# Side-chain swaps in a minibinder against a bS18 acetyltransferase

The target is a bacterial enzyme that acetylates the N-terminal alanine of ribosomal protein bS18.

Target sequence: MPKPRLIELKQSEIGDILLFSDRYRGNELNNLLQKDFVKLYALKCEDQLLGYAVVWFVEKEAQLHWFEIFEPFRGRGLGYTFMGELLSQLRREKIEKVTLEVSEKNTPALRVYKKFGFKRVGMRKNYYPDGSNALLMEITL

The site is mostly β-strand with adjoining loops. It includes the target's hydrophobic Phe37, Trp56, Val58 and Leu136, acidic Asp36, Glu59, Glu61 and Glu101, and basic Lys97 and Arg124.

Starting binder, 67 residues: MRIVETRRARLPDGFRSVVNIYDDGSFIVFILDRYGKIMAVPAPAGKRVRYRLDPERNRVDEFEVVD

All structures and binding changes here are computed predictions, not laboratory observations. Each candidate carries swaps in the binder and is compared with the template, the best design so far.

## Tyr35 to Trp, Lys37 to Leu

Tryptophan in place of Tyr35, with leucine in place of Lys37, leaves a weaker predicted binder. In the template, loop residue Tyr35 rests on the target's Val121, Gly122 and Leu136, while strand residue Lys37 salt-bridges to the target's Glu101 and hydrogen-bonds to its Tyr127. The candidate has no reliable pose, so neither swap can be singled out.

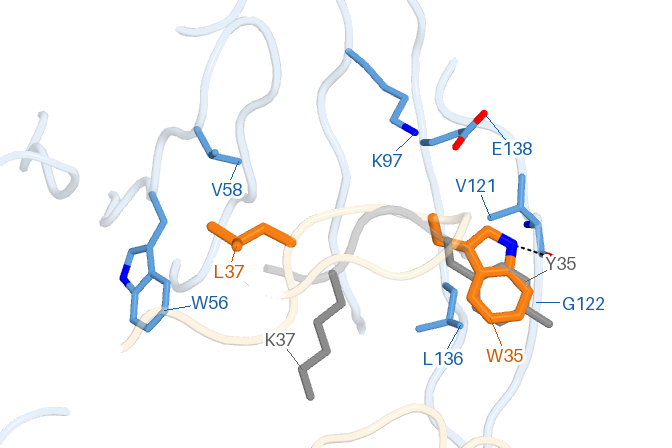
Trp35 and Leu37 near the target's Val121, Gly122 and Leu136, with old side chains gray, new ones orange and target residues blue. In every panel, a dashed line is a polar contact in that particular model; a bond that most other predictions lack is treated as absent in the text.

## Ser17 to Ala, Lys37 to Ile

With alanine in place of Ser17 and isoleucine in place of Lys37, predicted binding holds about steady. Position 17 makes no lasting contact either way. Ile37 leaves lysine's partners and settles on the target's Trp56, Val58 and Gln63, displacing the binder's Ile38 from the first two. The backbone hydrogen bond to the target's Thr99 passes from binder Gly36 to Tyr35. This suggests that the strand slips by one residue, keeping an isoleucine on the same patch. The template stays.

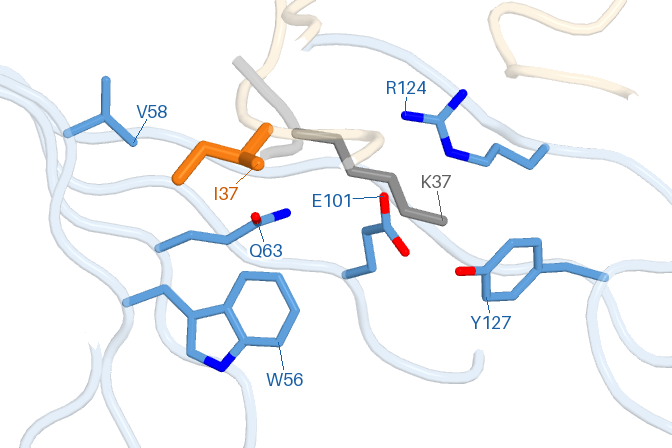
Isoleucine in place of Lys37, with the target's Trp56, Val58, Gln63 and Glu101.

## Lys37 to Leu

With leucine alone in place of Lys37, the modelled interface is likely worse than the template's, and no dependable pose emerges. Leucine cannot make lysine's polar bonds to the target's Glu101 and Tyr127. Neither could isoleucine, however, so those bonds are not the whole explanation. In these surroundings, leucine apparently finds no packing to compensate.

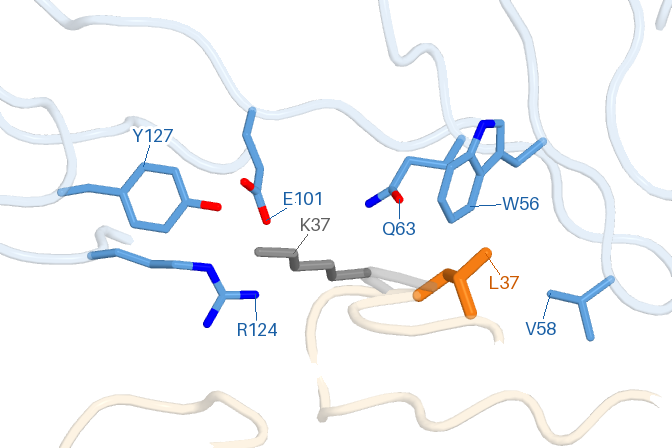
Leucine in place of Lys37, with the target's Glu101, Arg124 and Tyr127.

## Val18 to Phe, Phe30 to Tyr

Phenylalanine in place of Val18, with tyrosine in place of Phe30, seems unfavorable to predicted binding. From neighboring strands, Val18 meets the target's Val58 and Glu59, and Phe30 meets its Phe37 and Val58. The candidate's placement is uncertain. A ring may crowd position 18, or the added hydroxyl may suit the greasy patch poorly.

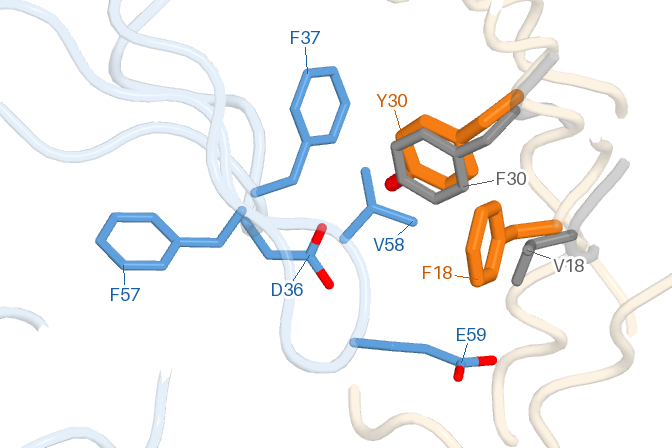
Phe18 and Tyr30, with the target's Phe37, Val58 and Glu59.

## Phe30 to Met, Leu32 to His

Methionine in place of Phe30, with histidine in place of Leu32, leaves a binder expected to be weaker, with no convincing pose. The first swap removes a rigid ring from the target's Phe37 and Val58. The second adds polarity along the same strand, where Leu32 only grazes the target's Val58 and Glu61. Either could loosen the packing.

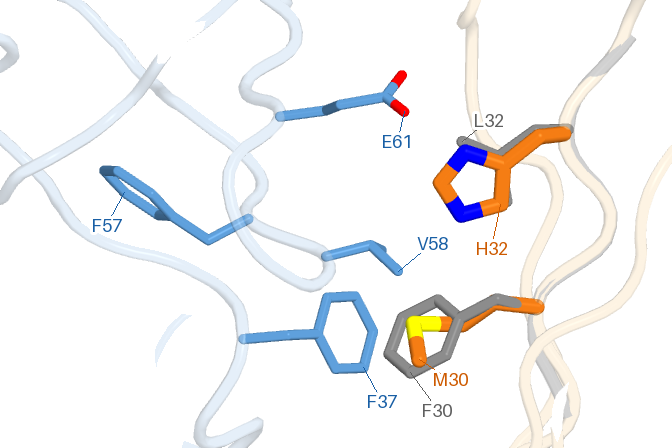
Met30 and His32, laid onto the template's pose, with the target's Phe37, Val58 and Glu61.

## Tyr35 to Asn, Ile38 to Ala

With asparagine in place of Tyr35 and alanine in place of Ile38, computed binding weakens and the pose becomes uncertain. Strand residue Ile38 lies against the target's Trp56, Val58 and Gln63 and makes a backbone hydrogen bond to Gln63. Alanine could keep that bond but would fill far less space. This is a plausible cause, although the polar asparagine near the target's Leu136 may also contribute.

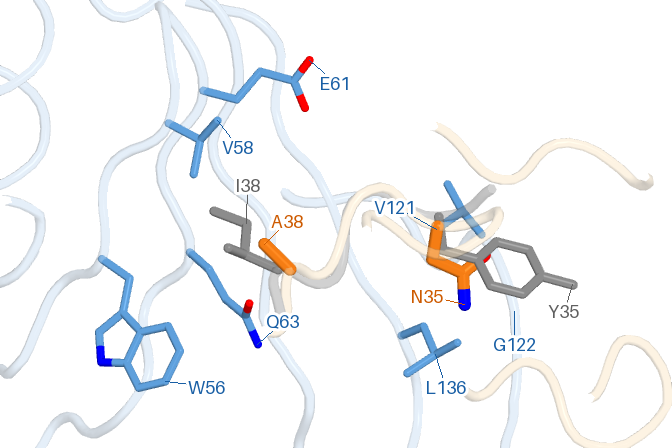
Asn35 and Ala38, laid onto the template's pose, with the target's Trp56, Val58, Gln63 and Leu136.

## Arg16 to Ile, Ile28 to Lys

For isoleucine in place of Arg16 and lysine in place of Ile28, the predicted interface is likely poorer than the template's. Both are strand positions: Arg16 salt-bridges to the target's Glu61, and Ile28 leans on its Phe37. The candidate, which cannot be placed with confidence, removes a paired charge and puts a new one at a hydrophobic contact. Both may be costly.

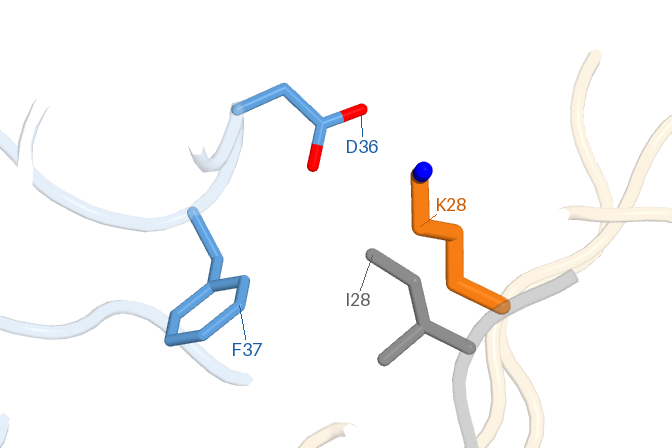
Lysine in place of Ile28, with the target's Asp36 and Phe37.

## Val18 to Met, Ile28 to Val

Methionine in place of Val18, with valine in place of Ile28, appears to hurt modelled binding and yields no trustworthy pose. Both positions stay hydrophobic, but the side chain by the target's Val58 grows and the one on its Phe37 shrinks. Shape may therefore matter in at least one of these spots.

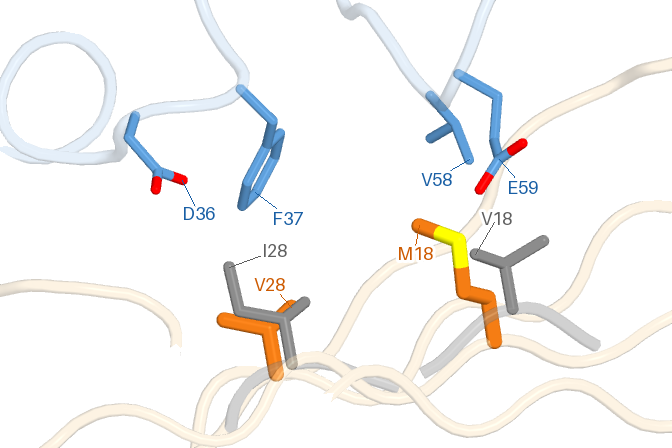
Met18 and Val28, with the target's Phe37, Val58 and Glu59.

## Arg16 to Gln

Glutamine in place of Arg16 leaves a weaker predicted binder, without a settled pose. The neutral amide avoids arginine's like-charge encounter with the target's Lys97 but gives up the salt bridge to its Glu61. The bridge seems to outweigh the repulsion, which also fits the earlier result with isoleucine here.

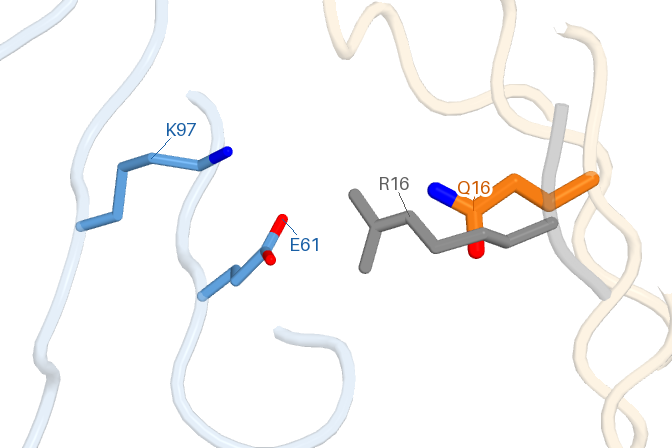
Glutamine in place of Arg16, with the target's Glu61 and Lys97.

## Arg8 to Thr, Lys37 to Met

With threonine in place of Arg8 and methionine in place of Lys37, binding is predicted to weaken. Arg8, on the binder's first strand, pairs with the target's Glu59, and Lys37 with its Glu101. Neither replacement can form a salt bridge, but with no reliable pose the cost cannot be divided between them.

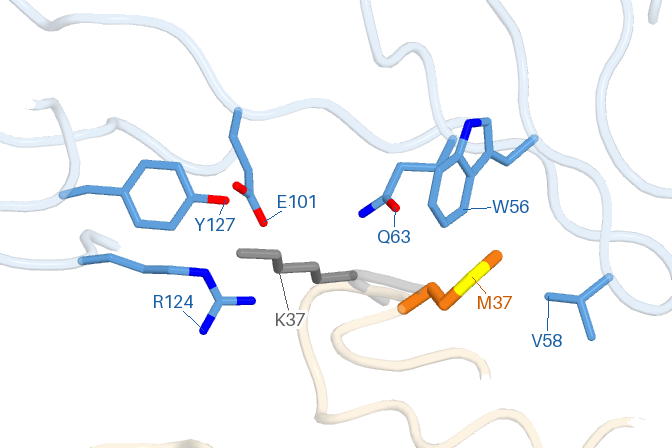
Methionine in place of Lys37, with the target's Glu101, Arg124 and Tyr127.

## Asn20 to Arg

With arginine in place of Asn20, the computed interface is likely better than the template's. Asn20, on the second strand, merely brushes the target's Glu59. The longer, positive arginine forms a salt bridge with the target's loop residue Asp36, which probably drives the gain. The binder's Ile38 also picks up the target's Phe57, although binder Tyr22 stops packing against Asp36 and binder Lys37 lets go of Glu101. This candidate becomes the template.

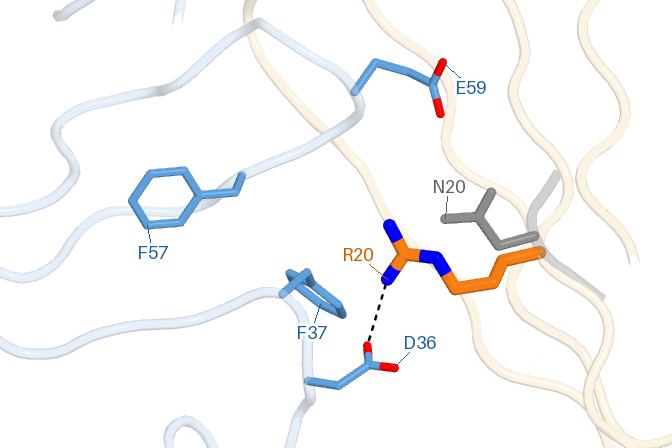
Arginine in place of Asn20, with the target's Asp36, Phe57 and Glu59.

## Leu32 to Lys

Lysine in place of Leu32 looks strongly unfavorable to predicted binding, and no firm pose results. In the current template, Leu32 sits against the target's Val58. Lysine would bring a charge to that nonpolar contact, and the target's nearby Glu61 apparently does not compensate. Leucine is retained.

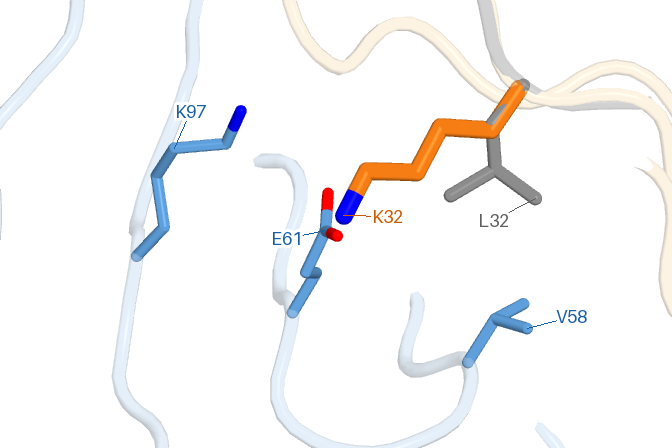
Lysine in place of Leu32, laid onto the template's pose, with the target's Val58, Glu61 and Lys97.

## Arg8 to Leu, Ala40 to Ile

Leucine in place of Arg8, with isoleucine in place of Ala40, leaves a binder modelled as weaker, its pose unresolved. The salt bridge to the target's Glu59 is no longer possible, and a branched side chain must fit where the small strand residue Ala40 meets the target's Phe37. Lost charge pairing, crowding or both could be responsible.

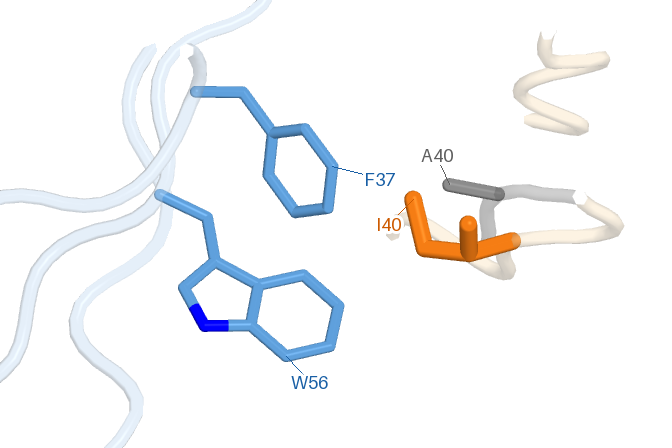
Isoleucine in place of Ala40, with the target's Phe37 and Trp56.

## Leu32 to Phe, Met39 to Tyr

With phenylalanine in place of Leu32 and tyrosine in place of Met39, predicted binding improves. Phe32 keeps leucine's contact with the target's Val58 and extends to its Glu61. Tyr39 lightly touches the target's Trp56 and Arg124, where methionine had no stable partner. Binder Tyr22 and Lys37 regain their lost contacts with the target's Asp36 and Glu101, while Lys37 leaves the target's Gln63 and binder Ile38 leaves its Phe57.

A broader nonpolar side chain at 32 may help, consistent with the histidine and lysine results, but the two swaps are not tested separately. Both enter the template.

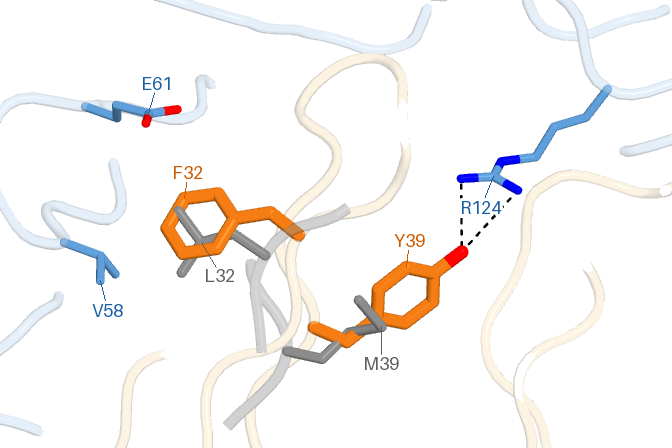
Phe32 and Tyr39, with the target's Val58, Glu61 and Arg124.

## Tyr35 to Ala, Lys37 to Leu

For alanine in place of Tyr35 and leucine in place of Lys37, the modelled interface is likely better than the template's. Ala35 keeps only the target's Leu136 among tyrosine's partners. Leu37 trades the salt bridge for broad packing against the target's Gln63, Thr99, Leu100, Glu101 and Leu136. The binder's Arg59 also reaches the target's Tyr127, though it comes close to the like-charged Arg124.

Leu37 fared worse alongside tyrosine or tryptophan at 35, so the small alanine may give it room to settle. The template has also changed since then, which could matter too. Both swaps are carried forward.

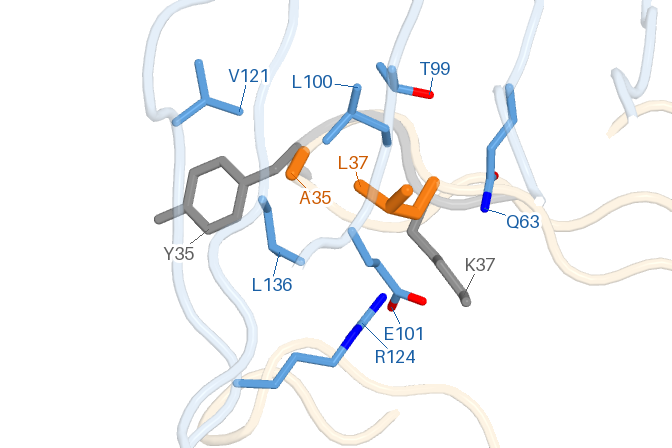
Ala35 and Leu37, with the target's Gln63, Thr99, Leu100, Glu101 and Leu136.

## Arg8 to Leu, Arg57 to Ile

Leucine in place of Arg8, with isoleucine in place of Arg57, seems highly unfavorable to computed binding and gives no credible pose. Arg8 again loses the charge that pairs with the target's Glu59. Loop residue Arg57 only skims the target's Arg124 in this template, so its contacts do little to explain so large a drop. The template stays.

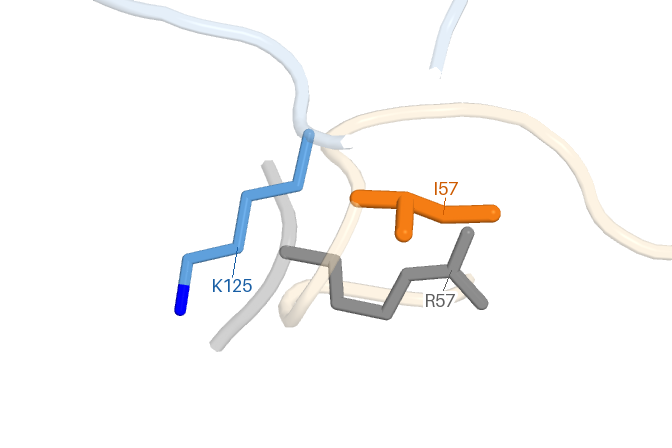
Isoleucine in place of Arg57, with the target's Lys125.

## The resulting design

The best design carries Arg20, Phe32, Ala35, Leu37 and Tyr39. It is predicted to bind far better than the starting binder, with a confidently modelled interface.

Final sequence: MRIVETRRARLPDGFRSVVRIYDDGSFIVFIFDRAGLIYAVPAPAGKRVRYRLDPERNRVDEFEVVD

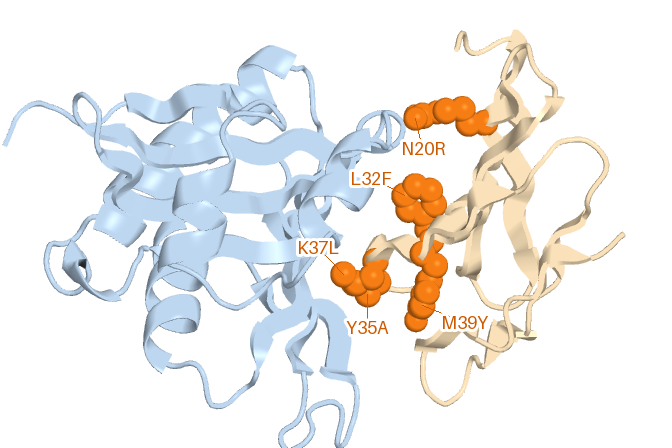
The whole final complex, with the target pale blue, the binder pale orange and side chains that differ from the start as orange spheres.

## What this target wants from a binder

The predictions favor a closely fitted hydrophobic face over the target's Phe37, Trp56 and Val58. The binder supplies it with compact Val18, branched Ile28 and Ile38, aromatic Phe30 and Phe32, and small Ala40. Beside this face, the models favor leucine at binder position 37, packed from the target's Gln63 to its Leu136, in combination with alanine at 35.

They also favor arginines at binder positions 8, 16 and 20, paired with the target's Glu59, Glu61 and Asp36 respectively. Single swaps support 16 and 20. Every candidate lacking Arg8 fares worse, but each has a second swap. The binder's Asp33 adds a salt bridge to the target's Arg124, and backbone hydrogen bonds link binder Ile38 and Asn58 to the target's Gln63 and Arg124.

The predictions argue against lysine at binder position 32, neutral side chains at 16, and leucine at 37 next to a bulky residue 35. More tentatively, since the evidence comes from paired swaps, they discourage resizing or adding polarity at positions 18, 28, 30, 38 and 40.